Antibody Fv variants against ThiS

The target is the bacterial thiamine biosynthesis protein ThiS.

Target sequence: MLNISVNNQEFSVAEDCNLVQLILAAGFADQRIALAVNGEFVPKAQYSTTQLSQRDRVDIVKPIGGG

Starting Fv, numbered sequentially along each chain: VH: EVQLVQSGGDLVQPGGSLRLSCAVSGFTVSDYEITWVRQAPGRGLEWVSLIFAAGYTYYADSVKGRFTISRDNSKNTLYLQMNSLRVEDTAVYYCARYSESSGGPSGLDYWGQGTLVTVSS VL: DIQMTQSPSALSASVGDRVTITCQASQDVRKYLNWYQQKPGKAPKLLIYDASNLQTGVPSRFSGGGSGTDFTFTISSLQPEDIATYYCHQDDDLPYTFGQGTKVELK

Predicted structure:
């Protein structure tokens, strides 16, 4: 199990988890989002080939109009 | 009423610096995803940079490391700091706001009037 | 980066003609495809968002369709005020990208 953060909250995932799987597990699968790992945005085309590491910081940025 | 009023365009020499401003009204600058788009003379639209409502930023490769998008919430104003300017940065620069929708931002619904930046020796 | 290719690059049409412009994305962008109209010396104007939704205040002769990689934009009956350059724009994945534009002129 990897211990990571998603939007500053603790999240545990399988050791082979990629970003497609993380997005699904975190409940964002059908949303328009941008995603950063350790402060660097990852293009959507790279989600399936981007693996997570222990203590990674993931920020999932949603459009927030009007709060 | 939503408005984006731009200023700061000028003629500068290569290697110079310039700061563009986009003063917004009718909405709070920190509540929306806002972007800079440029258009070289006689050319198409090119996305330059954005700032998410949450404050994350992203840049086109052609400007990364030279341009910085920022905002001043107390002045309700978006900025583009342009450093190490090159002749190919010559363009009309627009600020534009993403629209609000239930599924997230959908298109750039309000645009500033544009400001010309000319980089020439 | 997702490349957006518009066809044609330019066209001439008469008042009353049906005008169709296509936009092809190099990758699946789902429905996150927008269309803008730009007249000389003016900022672009959003006409269509999310492939097929008409922006408020835009005349109903404008429409859009498609999903995935293939999109269309249609003016059902060209008016003189529709002479402009039209751009498609994907905002599904960073960096967001525009098509090269289609110039619509009177014949």
């Amino acid at each position: 199990m990897l211990n990571i953060s998603v939007n500053n909250q603790e999240f545990s995932v399988a050791e082979d988890c990629n970003l497609v799987q993380l997005i699904l597990a975190a409940g964002f699968a059908d949303q328009r989002i941008a995603l950063a790992v350790n402060g660097e945005f990852v293009p959507k085309a790279q989600y399936s080939t981007t693996q997570l590491s222990q203590r990674d910081r993931v920020d999932i940025v949603k459009p927030i109009g009007g709060g | 009423e939503v408005q984006l009023v731009q200023s700061g365009g000028d003629l500068v020499q290569p290697g110079g610096s310039l700061r563009l401003s986009c003063a917004v009204s009718g909405f709070t600058v920190s509540d929306y995803e806002i972007t800079w788009v440029r258009q070289a003379p006689g050319r198409g639209l090119e996305w330059v940079s954005l700032i998410f409502a949450a404050g994350y930023t992203y840049y086109a490769d052609s400007v990364k490391g030279r341009f910085t998008i920022s905002r001043d919430n107390s002045k309700n104003t978006l900025y583009l700091q342009m450093n190490s300017l090159r002749v190919e940065d010559t363009a009309v620069y627009y600020c534009a706001r993403y629209s609000e929708s239930s599924g997230g931002p959908s298109g750039l619904d309000y645009w500033g009037q544009g400001t010309l930046v000319t980089v020439s020796s | 980066d997702i490349q957006m290719t518009q066809s044609p690059s330019a066209l001439s049409a008469s008042v009353g003609d049906r005008v169709t412009i296509t936009c092809q994305a190099s990758q699946d962008v789902r429905k996150y495809l927008n269309w803008y109209q730009q007249k000389p010396g003016k900022a672009p104007k959003l006409l269509i968002y999310d492939a097929s939704n008409l922006q408020t205040g835009v005349p109903s002769r404008f429409s859009g369709g498609g999903s995935g990689t293939d999109f269309t934009f249609t003016i059902s009956s060209l008016q003189p005020e529709d002479i402009a350059t039209y751009y498609c724009h994907q905002d599904d994945d960073l960096p967001y990208t525009f098509g090269q534009g289609t110039k619509v002129e009177l014949k």

All structures and effects below come from prediction, not measurement, and real binding may differ.

Variant 1. Under Y to K at light position 32, predicted binding is worse than for the starting design. Light Y32, in CDR-L1, rests against target R32, and with lysine there the complex cannot be placed reliably. An aromatic ring is a good partner for arginine, whereas a second positive charge probably repels it. The starting design remains the parent, the best design so far.

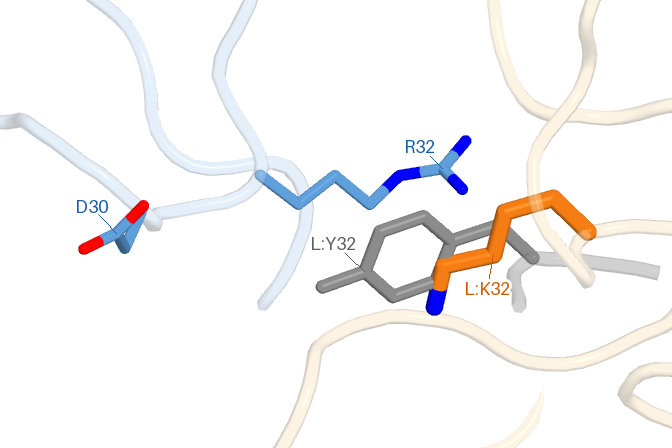
Y to K at light position 32 near target D30 and R32, with the old side chain gray, the new one orange and target residues blue. In every panel, a dashed line is a polar contact in that particular model; the text goes by what most predictions agree on, which may be fewer bonds.

Variant 2. Per the run, combining Y to F at heavy position 56, G to R at heavy position 103 and D to T at light position 93 appears to compromise predicted binding. In the parent, heavy Y56 of CDR-H2 lies across target F41, D59 and V61 and hydrogen bonds to D59. Light D93 of CDR-L3 sits against target P43 and K44 and hydrogen bonds to the K44 backbone, while heavy G103 has no stable contact. Losing the hydroxyl or the carboxylate could matter, but the variant's pose is too uncertain to single out a cause. The parent stays.

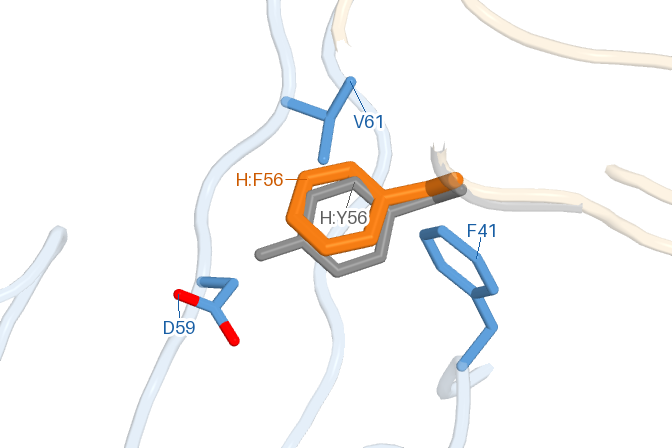
Y to F at heavy position 56, laid onto the parent's pose, with target F41, D59 and V61.

Variant 3. Note on P to G at heavy position 105, D to L at light position 28 and D to N at light position 50: predicted binding stays about level. Heavy P105, in CDR-H3, touches target P63, and glycine gives that up. Neither light position engages the target consistently, before or after. The proline contact seems to contribute little here, and the parent is unchanged.

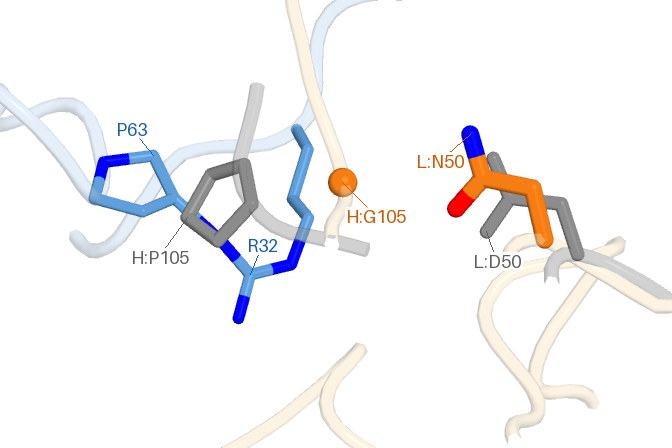
P to G at heavy position 105 and D to N at light position 50, with target R32 and P63.

Variant 4. The variant with Y to F at heavy position 58 and P to I at heavy position 105, set against the parent, is a roughly equivalent binder in the model. Heavy F58, in CDR-H2, meets target F41 as the tyrosine does, suggesting that the hydroxyl is dispensable. Heavy I105 trades the contact with target P63 for a glancing one with I64. A salt bridge appears between heavy K64 and target E40, without net benefit. Neither mutation is kept.

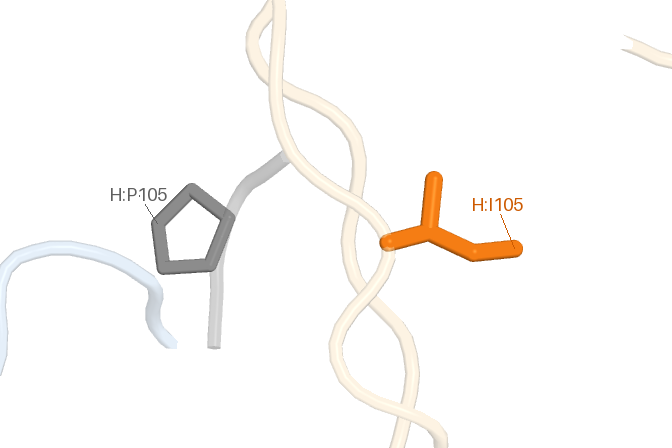
P to I at heavy position 105, with the parent laid onto the new pose and no target residue close enough to draw.

Variant 5. Under G to D at heavy position 103, predicted binding is essentially unaffected. This CDR-H3 position goes from no regular contact to a hydrogen bond between its backbone and target R32, and light D93 gains a salt bridge with target K44. The contacts do not explain why these additions bring no gain. The parent stays.

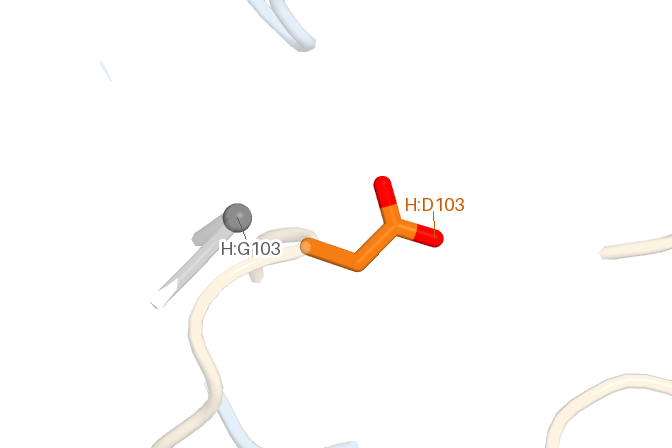
G to D at heavy position 103, with no target residue close enough to draw.

Variant 6. Per the run, E to D at heavy position 33 together with A to S at heavy position 53 appears to boost predicted binding. Heavy E33, in CDR-H1, has no lasting contact, but D33 hydrogen bonds to the backbone of target I64, including a link from its own backbone. In CDR-H2, heavy A53 only grazes target I64, while S53 settles against it. The two small side chains plausibly let the target's C-terminal tail come closer, though their shares cannot be separated. This variant becomes the parent.

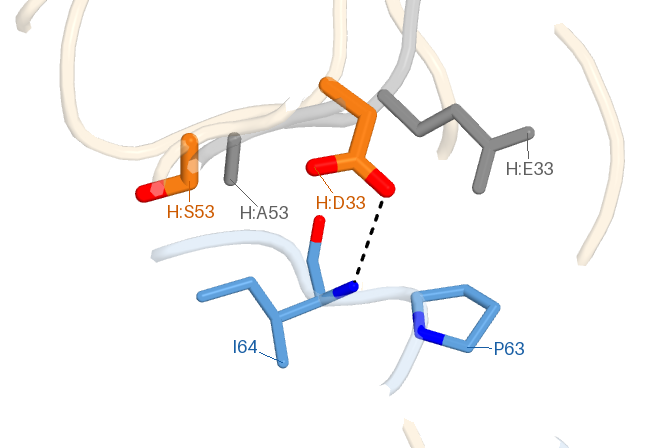
E to D at heavy position 33 and A to S at heavy position 53, with target P63 and I64.

Variant 7. Note on Y to F at heavy position 98 and P to I at heavy position 105: predicted binding goes up sharply. Neither CDR-H3 residue holds a contact in the current parent. Heavy F98 now brushes target G65, and heavy I105 fits against target R32, P63 and I64, with a hydrogen bond from its backbone to R32. Heavy E100 also pairs backbone to backbone with target G65, and the gain comes despite light R30 approaching the like-charged target R32. A branched hydrophobic side chain suits this largely nonpolar patch. Yet the same isoleucine brings no gain in variant 4, so its value may depend on heavy F98 or on the variant 6 mutations. Both mutations are carried forward.

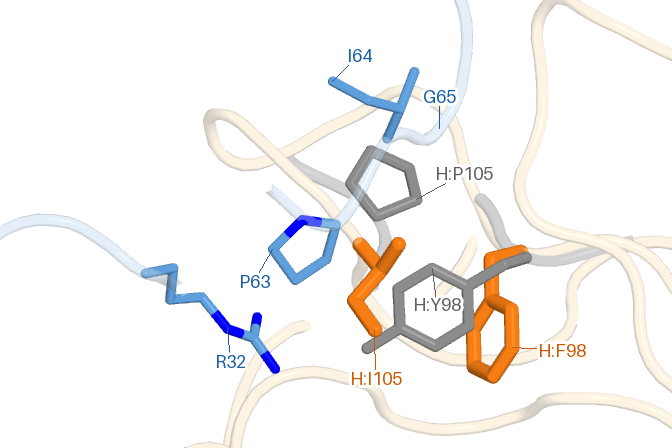
P to I at heavy position 105 and Y to F at heavy position 98, with the parent laid onto the new pose and target R32, P63, I64 and G65.

Variant 8. The variant with Y to N at heavy position 32 and D to Y at light position 93, set against the parent, is a much weaker binder in the model. Heavy Y32, in CDR-H1, covers target G65 and G66, whereas N32 only skims I64 through G66. Light Y93 still touches target K44 but loses the aspartate's salt bridge, hydrogen bond and contact with target P43. The tail also changes partners: backbone bonds from heavy D31 to target G66 and heavy E100 to target G65 give way to bonds from heavy F98 and E100 to G66, which heavy R97 now touches. Either the looser cover over the tail or the lost acid could account for the drop. The parent stays.

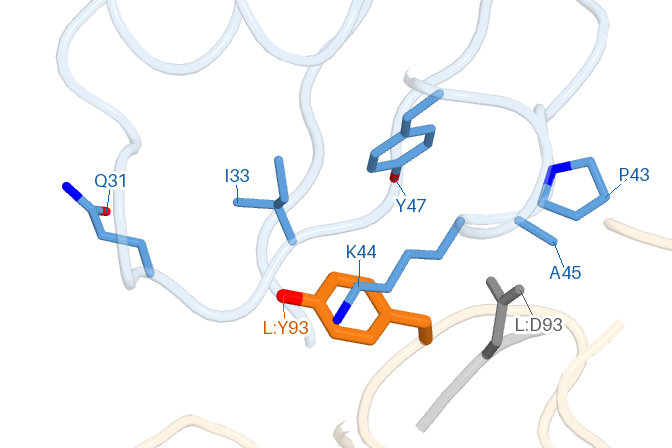
D to Y at light position 93, with target residues including P43, K44 and A45.

Variant 9. Under F to M at heavy position 52, predicted binding is worse. Heavy F52, in CDR-H2, spans target A34, F41 and V61, a hydrophobic patch formed by strand residues and a loop. Methionine keeps F41 and V61 but loses A34. A broad, rigid ring likely fills this patch better than a flexible chain, and the parent keeps it.

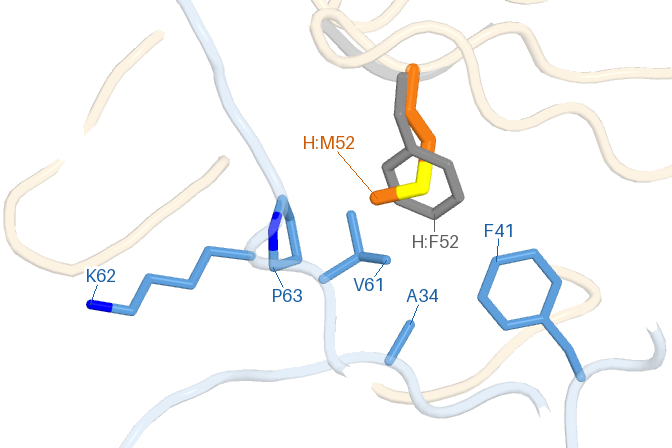
F to M at heavy position 52, with target residues including A34, F41 and V61.

Variant 10. Per the run, I to Y at heavy position 105 with L to V at light position 94 appears to compromise predicted binding. Heavy Y105 retains the backbone hydrogen bond to target R32 and the contacts with P63 and I64, but no longer nestles against R32. Light V94, in CDR-L3, still reaches target F41, with a shorter side chain than leucine. The fit may be poorer at either site. Neither mutation is kept.

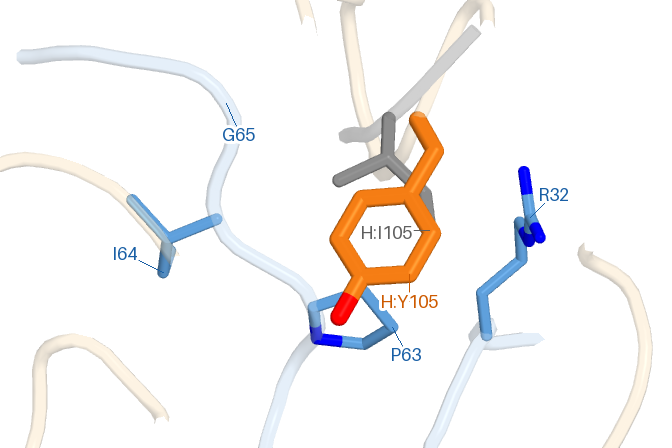
I to Y at heavy position 105, with target R32, P63, I64 and G65.

Variant 11. Note on S to T at heavy position 101: predicted binding stays put. Neither residue at this CDR-H3 position makes a persistent target contact, so the added methyl group presumably has little to act on. The parent is unchanged.

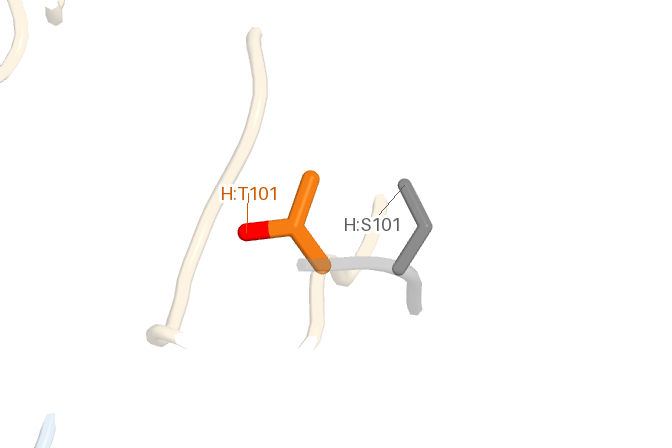
S to T at heavy position 101, with no target residue close enough to draw.

Variant 12. The variant with Y to M at heavy position 32, set against the parent, is a stronger binder in the model. Methionine keeps the contacts with target G65 and G66 and adds I64. Heavy R97 meets target G66, and backbone bonds from heavy F98 and E100 to G66 replace the earlier ones from heavy D31 and E100. The same rearrangement occurs in variant 8, so it does not ensure a gain. More likely, a flexible nonpolar side chain follows the glycine-rich tail better than a rigid tyrosine or a short, polar asparagine. This variant becomes the parent.

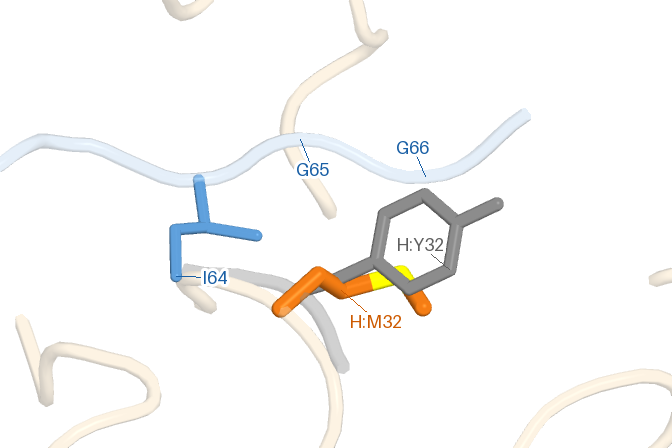
Y to M at heavy position 32, with target I64, G65 and G66.

Variant 13. Under S to M at heavy position 99, G to S at heavy position 103 and D to Y at light position 92, predicted binding is better. Heavy M99, like the serine, only grazes target G65 and G66. Heavy S103 turns a marginal contact with target R32 into a hydrogen bond. In CDR-L3, light D92 hydrogen bonds through its backbone to target K44, whereas Y92 lies against that lysine, a common arrangement for an aromatic ring. Heavy E100 gains target G67 and light D93 gains target P43, while heavy M32 lets go of I64. The changes at target R32 and K44 are plausible sources of the gain, but no mutation is isolated. All three enter the parent.

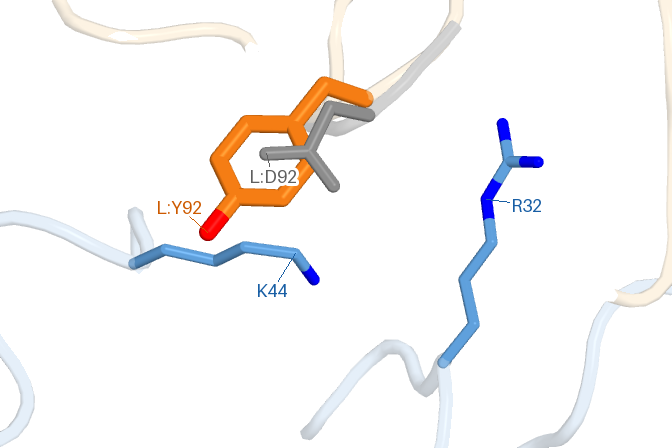
D to Y at light position 92, with target R32 and K44.

Variant 14. Per the run, Y to H at heavy position 58 appears neutral for predicted binding. Histidine leans on target F41 as tyrosine does. Taken with variant 4, this suggests that several kinds of aromatic ring serve here. The parent keeps tyrosine.

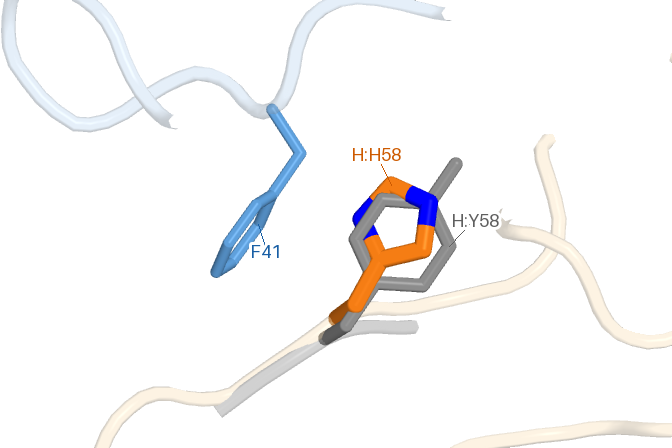
Y to H at heavy position 58, with target F41.

Variant 15. Note on D to N at heavy position 31 and F to V at heavy position 98: predicted binding goes down steeply. Heavy N31, in CDR-H1, loses the aspartate's faint contact with target I64. Heavy V98 loses the backbone bond to target G66 and only brushes I64. Heavy M32 also releases target G65 and G66, and heavy D33 loses its backbone pairing with I64. The grip on the tail loosens broadly, perhaps because the phenylalanine helps shape the surrounding loops, though heavy N31 may share responsibility. The parent stays.

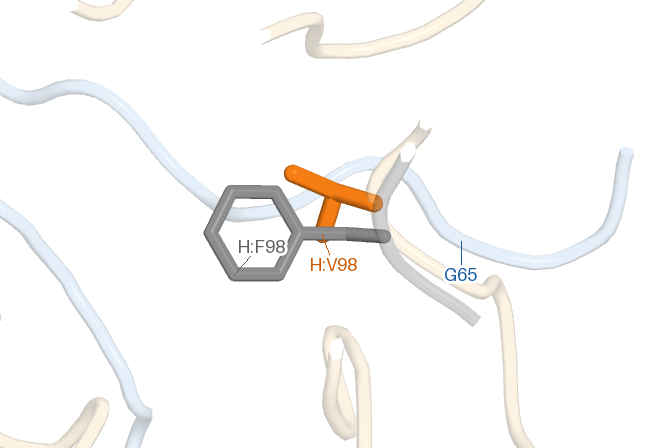
F to V at heavy position 98, with target G65.

Variant 16. The variant with G to A at heavy position 104, Y to N at light position 32 and D to R at light position 93, set against the parent, is a much weaker binder in the model. The pose changes. Heavy G104, in CDR-H3, pairs with the backbone of target G65, whereas A104 lands on target I33, V61 and K62. Light N32 has only slight contact with target R32 and P63, where the tyrosine rests firmly on R32. Light R93 loses target P43 and K44, as might be expected of a positive charge beside a lysine. Any of the three could displace the target, and none is kept.

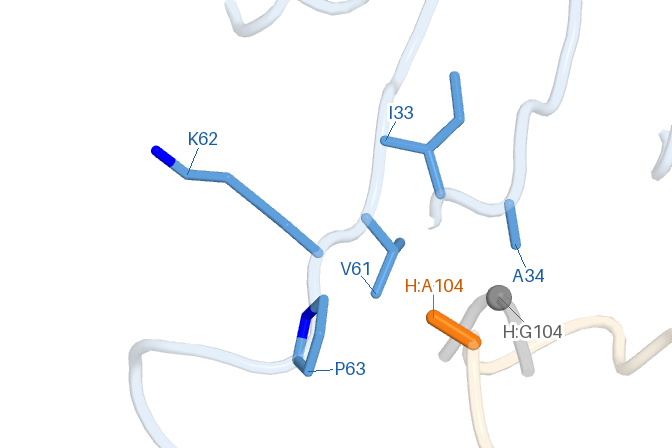
G to A at heavy position 104, with the parent laid onto the new pose and target I33, A34, V61, K62 and P63.

The best design is variant 13, which accumulates the mutations of variants 6, 7, 12 and 13. Its modelled interface is confident, and it is predicted to bind far better than the start.

Final Fv: VH: EVQLVQSGGDLVQPGGSLRLSCAVSGFTVSDMDITWVRQAPGRGLEWVSLIFSAGYTYYADSVKGRFTISRDNSKNTLYLQMNSLRVEDTAVYYCARFMESSSGISGLDYWGQGTLVTVSS VL: DIQMTQSPSALSASVGDRVTITCQASQDVRKYLNWYQQKPGKAPKLLIYDASNLQTGVPSRFSGGGSGTDFTFTISSLQPEDIATYYCHQDYDLPYTFGQGTKVELK

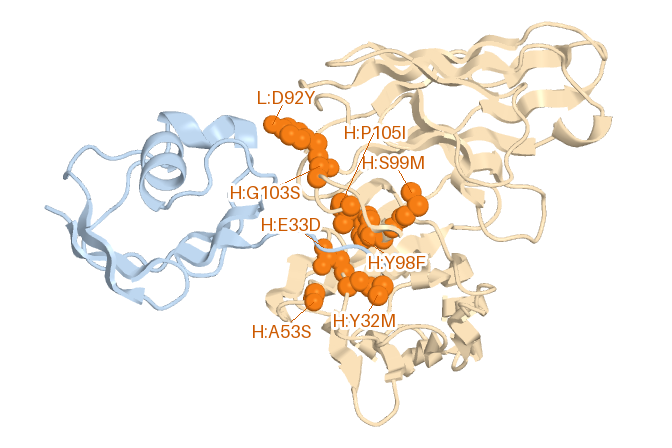
The whole final complex, with the target pale blue, the binder pale orange and side chains that differ from the start as orange spheres.

The predictions favor a binder that holds the target's C-terminal tail, P63 through G67. Glycines offer no side chain to grip, so the hold relies on backbone hydrogen bonds from heavy D33, F98, E100 and G104. Around these, the preferred side chains are flexible and nonpolar at heavy 32, small and polar at heavy 33 and 53, aromatic at heavy 98, and branched and hydrophobic at heavy 105. Of these preferences, only heavy M32 rests on a single mutation.

On the target's A34, F41 and V61 patch, the predictions favor phenylalanine at heavy 52, supported by heavy Y56 with its hydrogen bond to target D59, light L94, and an aromatic ring at heavy 58. The target's basic residues suit aromatic, acidic and hydroxyl partners: light Y32, light D91 and heavy S103 for R32, and light Y92 and D93 for K44.

The predictions argue against lysine at light 32 and methionine at heavy 52. Replacing light D93, shrinking heavy F98, enlarging heavy G104 and putting tyrosine at heavy 105 also look unfavorable, although each is seen only alongside other mutations.